# Side chains at the interface of a minibinder and its target

The binder covers a stretch of β-strands, together with neighbouring loops and short helices, on a gamma-butyrobetaine hydroxylase-like N-terminal domain-containing protein from Pseudomonadota. This surface mixes hydrophobic side chains, exposed backbone and charged groups. The 91-residue minibinder meets it with a short strand, loops and three helices.

Target sequence: MNSASIQPVAVTDQRASQLLRIEWADGVISELPHSLLRTHCKCAECVAAQRAGQAVVQGSAITGIEMVGEHALNFKFADGHERGIFPWAYLRELGVA

Starting binder sequence: QNLRVAGIRAEDLSVEERLIDELERALFAGDNRRAARTARRIRRRAIRRRDDRFADFAFQVGEIFRDEIRDPALIAEFAELERLDYLYARQ

Predicted starting complex, target first:
Amino acid sequence: MNSASIQPVAVTDQRASQLLRIEWADGVISELPHSLLRTHCKCAECVAAQRAGQAVVQGSAITGIEMVGEHALNFKFADGHERGIFPWAYLRELGVA
Amino acid sequence: QNLRVAGIRAEDLSVEERLIDELERALFAGDNRRAARTARRIRRRAIRRRDDRFADFAFQVGEIFRDEIRDPALIAEFAELERLDYLYARQ
Repeated sequence: MNSASIQPVAVTDQRASQLLRIEWADGVISELPHSLLRTHCKCAECVAAQRAGQAVVQGSAITGIEMVGEHALNFKFADGHERGIFPWAYLRELGVA
Repeated sequence: QNLRVAGIRAEDLSVEERLIDELERALFAGDNRRAARTARRIRRRAIRRRDDRFADFAFQVGEIFRDEIRDPALIAEFAELERLDYLYARQ
């Protein structure tokens, strides 16, 4: 079996509760707070800030969602952050915690 | 707000999107040589096109899979991607 991530079948952004809901092909449901996604952004700016020991970024709401290829999402956040890429494997991992 | 993610077809992907997908697959499979070759191709293309967003996406894939990256050549390629994004972000 390929070790590639389980694919989503549905992604719903629940704006009132600020939860990203992902239904996976194996039947698992992930509910990921927007703030969790913002604080786990791995873009170069976020990584540089983390490595410099800067204060943890406060969470932020998602204002936009786009596909990147077949295997990832890009989020735009209300604080203006828009460089984050979240592969399905990463999104699945964040939902397990 | 619903996204349609099921049924997405590869035929409409850009070269950049295909390279990002290939990098992710290579890292996920532990194929260090393929990952390093793909990362080099991404870096060269990002330099040619002055495409800092594309470089940042590739860098992020490497950061996400960092605990699985032990190969020195692959580590070096991700360091170069980080440096490239930093340079373009300053412009």

All structures and binding changes here are computed predictions, unconfirmed by measurement. Each mutant is made from the best design so far and compared with it. Mutated residues belong to the binder, and the partners they touch belong to the target.

1. Consider alanine in place of Glu24, asparagine in place of Arg25 and aspartate in place of Glu82. The original residues respectively rest on Pro87, graze His71 and form a salt bridge with Arg51. Predicted affinity is lowered. The Pro87 and Arg51 contacts disappear, probably because shorter side chains cannot reach, though no single mutation can be blamed.

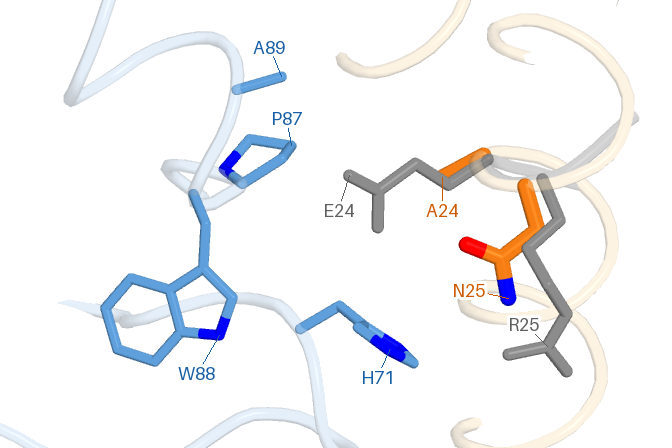
Alanine in place of Glu24 and asparagine in place of Arg25 near target His71 and Pro87, with old side chains gray, new ones orange and target residues blue. Only one of the repeated predictions is pictured each time, with dashes for its possible hydrogen bonds; the discussion ignores those that don't recur across predictions.

2. Proline in place of Ile64 changes a helix 3 residue lying against Lys42, Pro87 and Tyr90. Per the model, binding moves sharply downward. No reliable pose emerges. Proline lacks the backbone NH that a helix uses, so it may distort the helix as well as remove packing.

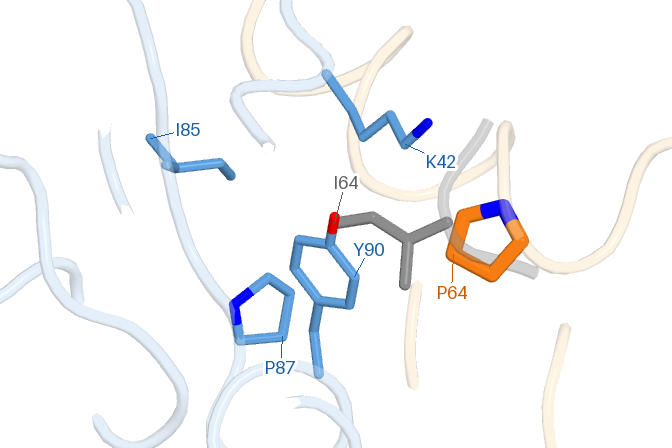
Proline in place of Ile64, near target Lys42, Pro87 and Tyr90.

3. With threonine in place of Phe57, whose ring extends from helix 3 onto Val68, Asn74 and Ile85, predicted affinity falls steeply. The pose is uncertain, but a small polar side chain probably cannot cover this largely hydrophobic patch.

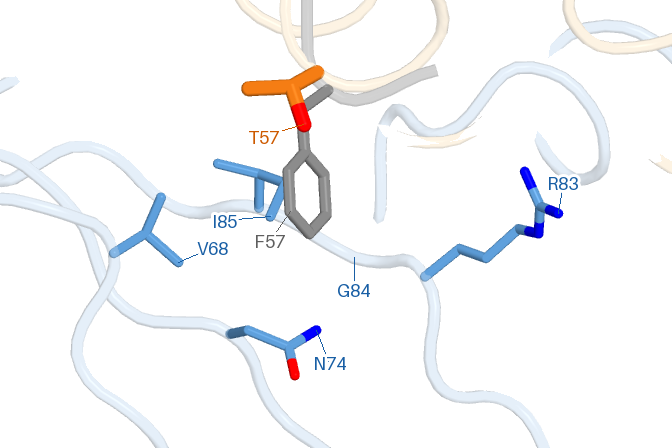
Threonine in place of Phe57, near target Val68, Asn74 and Ile85.

4. Consider arginine in place of Gln60, a helix 3 residue that nestles against Lys42 and Gly84 and hydrogen-bonds to the backbone of Cys43, Arg83 and Ile85. Computed affinity is greatly lowered, with no dependable pose. Glutamine's amide both donates and accepts hydrogen bonds, whereas arginine's longer side chain only donates, which likely suits this site poorly.

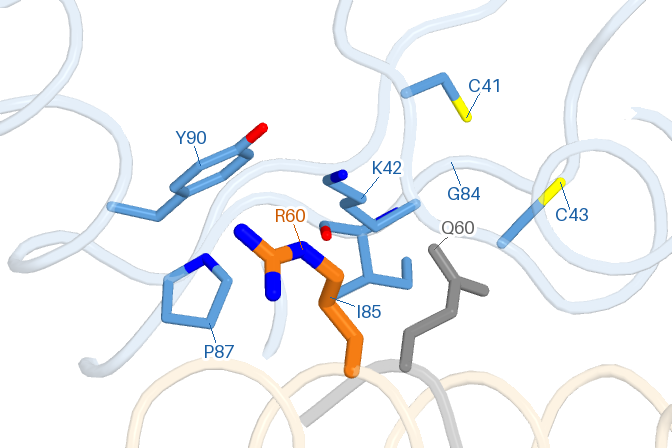
Arginine in place of Gln60, near target Lys42, Cys43 and Ile85.

5. This mutant has phenylalanine in place of Leu3, alanine in place of Asp85 and leucine in place of Tyr86. In the strand, Leu3 pairs with Val11's backbone and touches Ile65. In helix 4, Asp85 touches Ala44 and pairs with Arg83, while Tyr86 has no lasting partner. Modelled binding moves upward, and all three are carried forward. Phe3 keeps the backbone bond and spreads over Val11, Ile65, Glu66, Met67 and Leu73, while Leu86 reaches Ala44. Together, the added packing may outweigh the lost salt bridge.

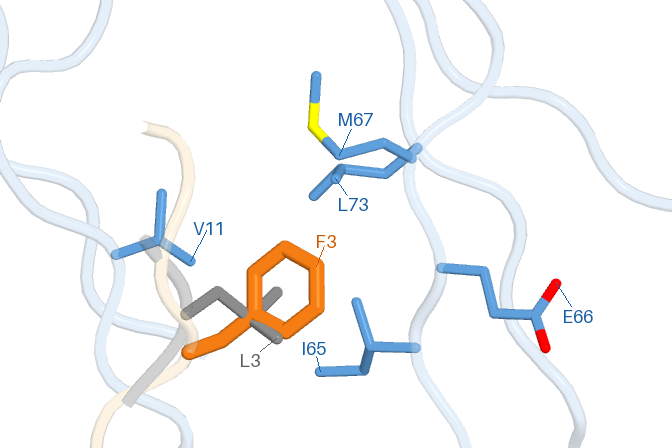
Phenylalanine in place of Leu3, near target Val11, Ile65, Met67 and Leu73.

6. Here the mutations are glutamate in place of Leu13, aspartate in place of Glu63 and methionine in place of Glu82. Loop residue Leu13 covers Gly69 and Glu70, both original glutamates pair with Arg51, and Glu63 also touches Val47. Predicted affinity falls sharply. Asp63 switches to Lys42 and Met82 meets Val47 and Ala48, but Glu13 disengages and binder helix 1 loses contacts with Gly69 and Glu70. Repulsion from target Glu70 and the lost Arg51 bridges could both contribute.

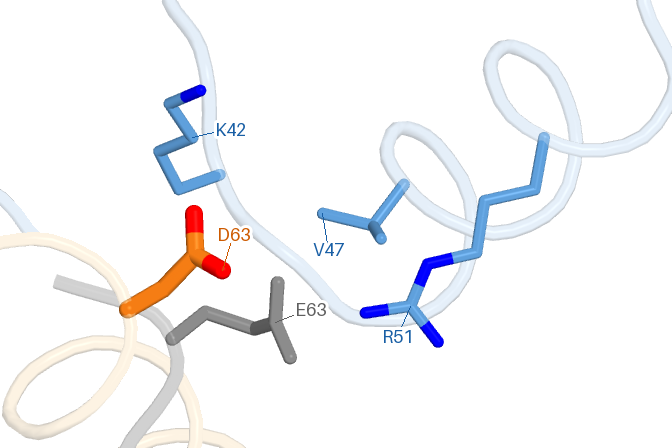
Aspartate in place of Glu63, near target Lys42, Val47 and Arg51.

7. Consider histidine in place of Asn2, leucine in place of Glu17 and arginine in place of Gln60. Asn2 touches Thr12, Glu17 bonds to Gly69's backbone, and Gln60 holds its backbone network. Expected affinity is greatly lowered, and the binder cannot be placed reliably. Arg60 was damaging alone, so this says little about the other mutations.

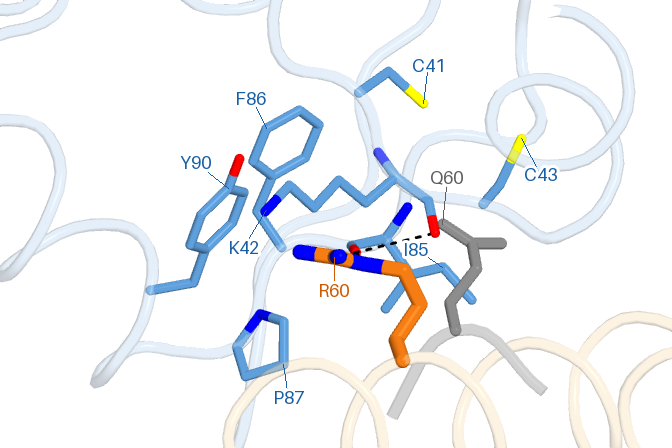
Arginine in place of Gln60, near target Cys43, Ile85 and Pro87.

8. This mutant combines arginine in place of Leu13, asparagine in place of Asp52 and methionine in place of Glu82. Leu13 lies on Gly69 and Glu70, while the acids pair with Arg83 and Arg51 respectively. Per the model, binding moves far downward, leaving no trustworthy pose. Removing acids that face arginines is one plausible cause, and losing the leucine is another.

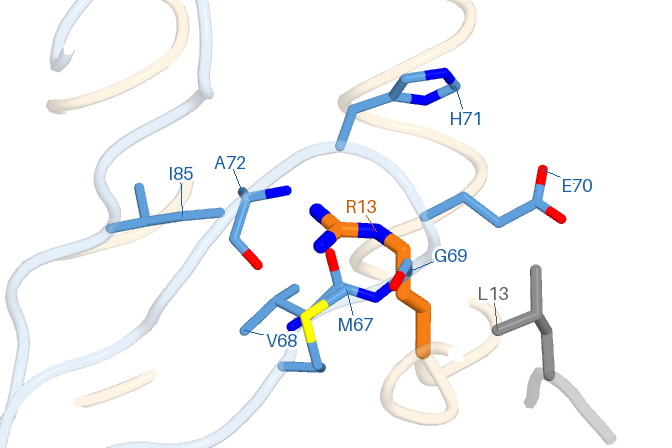
Arginine in place of Leu13, laid onto the earlier design's pose near target Gly69 and Glu70.

9. With leucine in place of Asp56, which sits in helix 3 against Cys43 and Ala44 and bonds to the latter's backbone, predicted affinity falls steeply. The pose is unresolved, but leucine's side chain cannot hydrogen-bond and may leave that backbone unsatisfied.

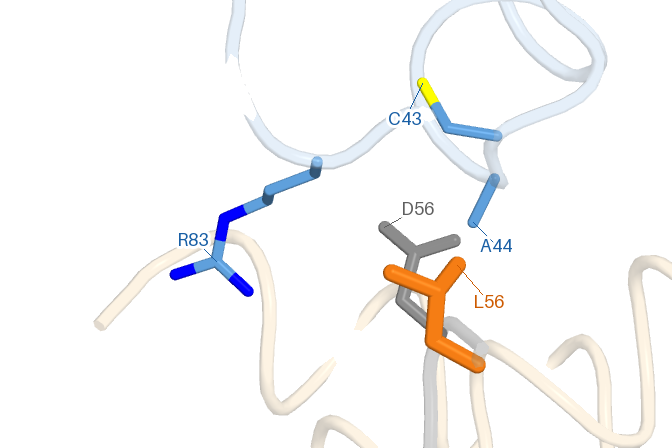
Leucine in place of Asp56, near target Cys43, Ala44 and Arg83.

10. Consider arginine in place of Ile8, a loop residue resting on Met67. Predicted affinity is raised, and the mutation is kept. Arg8 still lies against Met67, and elsewhere binder Asp52 gains a backbone hydrogen bond with target Arg83. The local contacts do not explain the improvement.

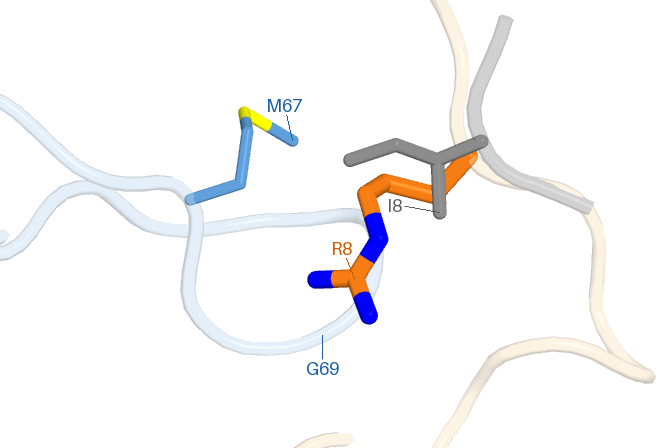
Arginine in place of Ile8, near target Met67 and Gly69.

11. Histidine in place of Asp21 alters a helix 1 residue that touches Gly69 and bonds to Glu70's backbone, close to that residue's negative charge. Modelled binding moves neither up nor down appreciably, so Asp21 stays. His21 meets His71, as does binder Glu24 through a new hydrogen bond. Relief from repulsion may offset the lost backbone bond.

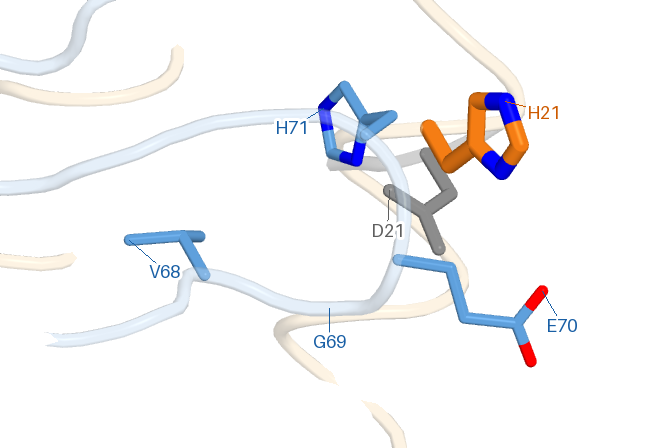
Histidine in place of Asp21, near target Gly69, Glu70 and His71.

12. With phenylalanine in place of Leu13, which covers Gly69 and Glu70, computed affinity falls. The ring keeps both partners, but other contacts go, including that of binder Arg8 with target Met67. Its bulk may displace the binder loop.

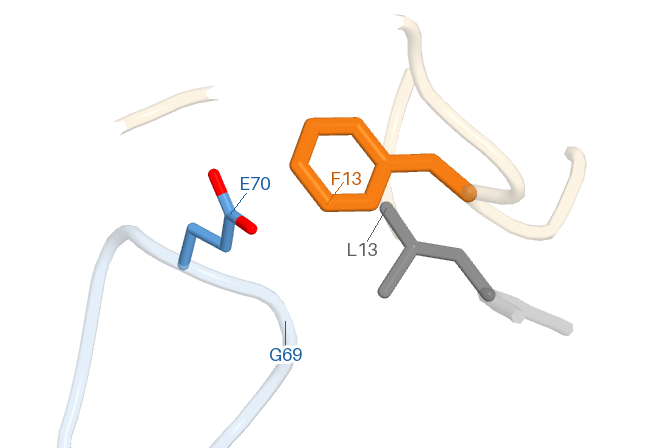
Phenylalanine in place of Leu13, near target Gly69 and Glu70.

13. Consider histidine in place of Gln60, which bonds to the backbone of Cys43, Arg83 and Ile85. Predicted affinity is greatly lowered, without a convincing pose. Histidine can donate and accept hydrogen bonds, but its ring probably cannot reproduce glutamine's reach and geometry.

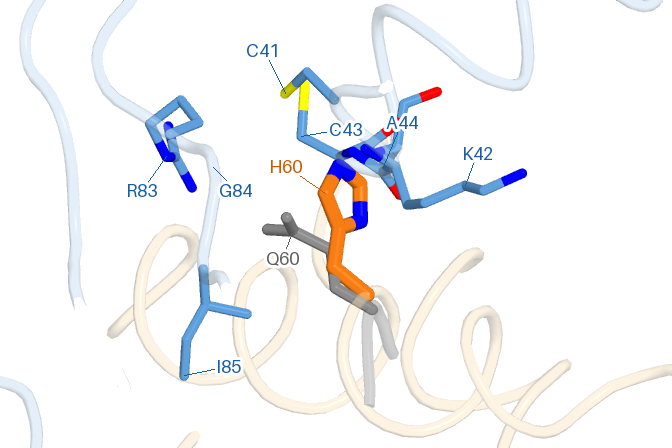
Histidine in place of Gln60, laid onto the earlier design's pose near target Cys43, Arg83 and Ile85.

14. This mutant carries serine in place of Arg4, aspartate in place of Arg8 and tyrosine in place of Arg25. The arginines respectively brush Val11, rest on Met67 and graze His71. Per the model, binding hardly moves, and none of the mutations is kept. Ser4 and Asp8 lack steady partners, but Tyr25 reaches Met1, and binder Arg9 takes up Met67 and Gly69's backbone, perhaps compensating.

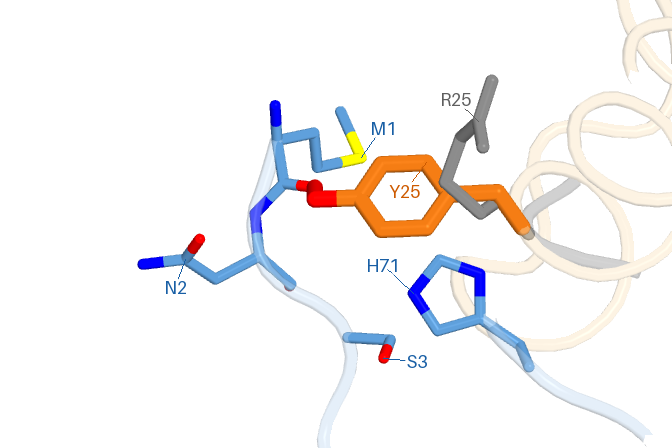
Tyrosine in place of Arg25, near target Met1 and His71.

15. Leucine in place of Asp56 returns, now in the design carrying Arg8, where the aspartate pairs with Arg83 besides contacting Cys43 and Ala44. Predicted affinity again falls steeply, with no reliable pose. The repeat supports a need for a hydrogen-bond acceptor facing Ala44's backbone.

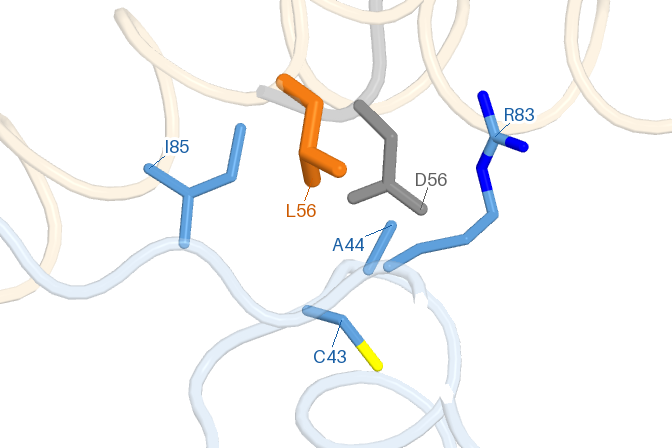
Leucine in place of Asp56, near target Cys43, Ala44, Arg83 and Ile85.

16. Consider isoleucine in place of Ala10, a loop residue just within reach of Glu70. Expected affinity is lowered. Ile10 finds no lasting partner, and binder Glu24 loses target Pro87. The larger, branched side chain may alter the loop's shape.

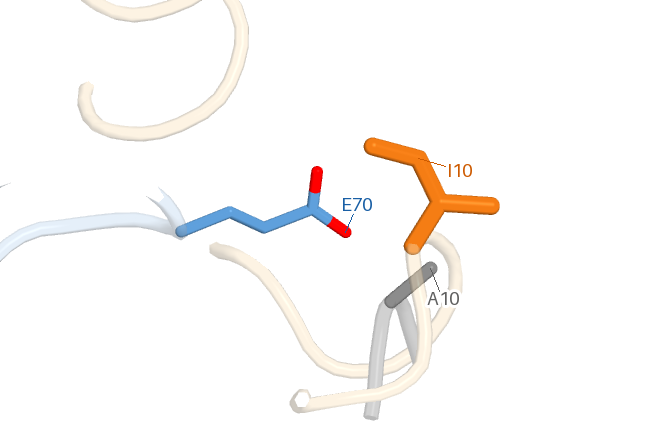
Isoleucine in place of Ala10, near target Glu70.

17. Valine in place of Ala10 puts a smaller branched residue at the same spot beside Glu70. Modelled binding moves downward. The glancing contact persists and offers no explanation, but valine and isoleucine both branch next to the backbone, which this loop may tolerate poorly.

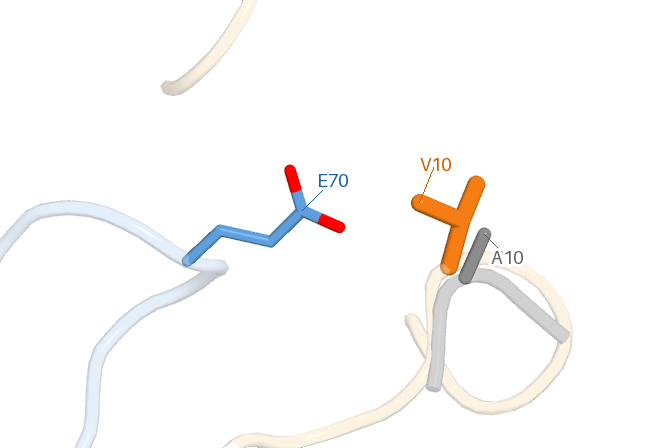
Valine in place of Ala10, near target Glu70.

18. With isoleucine in place of Glu24, which leans from helix 1 onto Pro87, predicted affinity rises, and the mutation is carried forward. Ile24 touches both His71 and Pro87, while some contacts shift around the binder's strand and its Phe28. A substantial nonpolar side chain probably fits these rings without the cost of burying a charge.

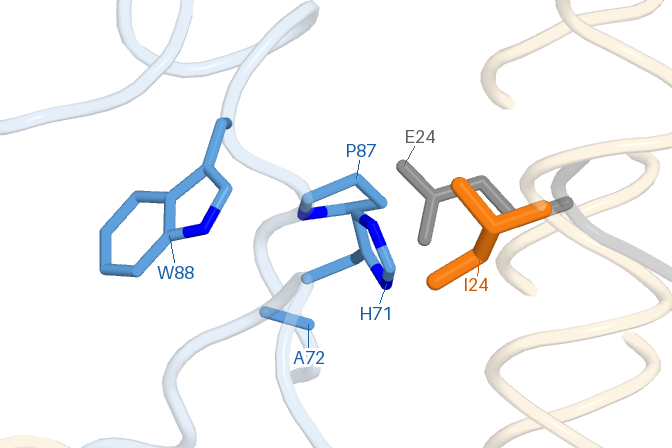
Isoleucine in place of Glu24, near target His71 and Pro87.

19. Consider threonine in place of Arg4, a strand residue that now bonds to Val9's backbone and touches target Ala10. Predicted affinity is essentially unchanged, so Arg4 stays. Thr4 only brushes Val11 and Thr12, while binder Asn2 gains target Gln14, suggesting that the arginine's contacts are dispensable.

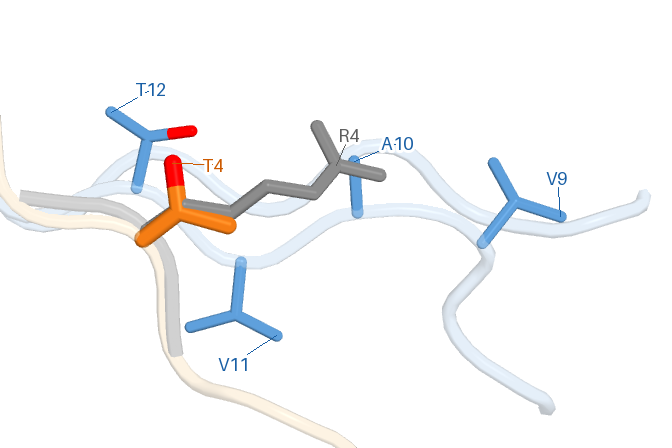
Threonine in place of Arg4, near target Val9, Ala10, Val11 and Thr12.

The best design overall is mutant 18, predicted to bind far better than the start. It differs by Phe3, Arg8, Ile24, Ala85 and Leu86.

Its sequence: QNFRVAGRRAEDLSVEERLIDELIRALFAGDNRRAARTARRIRRRAIRRRDDRFADFAFQVGEIFRDEIRDPALIAEFAELERLALLYARQ

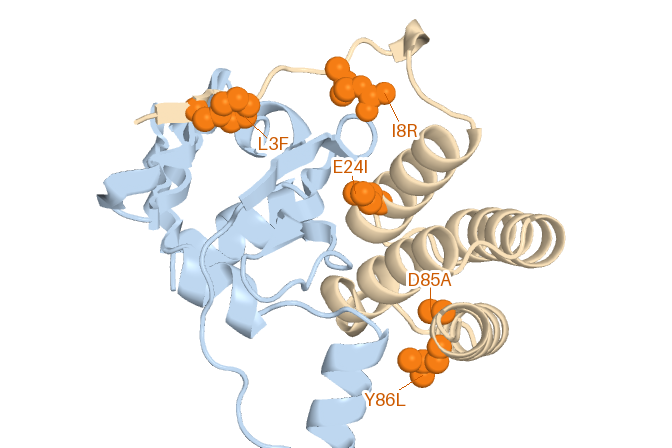
The final complex, with the target pale blue, the binder pale orange and side chains that differ from the start as orange spheres.

The predictions favor a binder anchored by helix 3. Its Asp56 and Gln60 supply precisely placed polar groups for the target's backbone, Phe57 supplies an aromatic ring, and Ile64 supplies nonpolar packing compatible with a helix. Around this core, they favor isoleucine at binder position 24, arginine over isoleucine at 8, leucine at 13 and a small alanine at 10.

Support for the binder's hydrophobic Phe3 and Leu86, and for its Glu82 facing target Arg51, comes only from combined mutations. Phe3's role is also uncertain because the final model shifts the strand pairing, placing it opposite target Asp13. Binder positions 4 and 21 appear more forgiving. The predictions argue against arginine or histidine at 60, leucine at 56, threonine at 57, proline at 64, phenylalanine at 13, and valine or isoleucine at 10.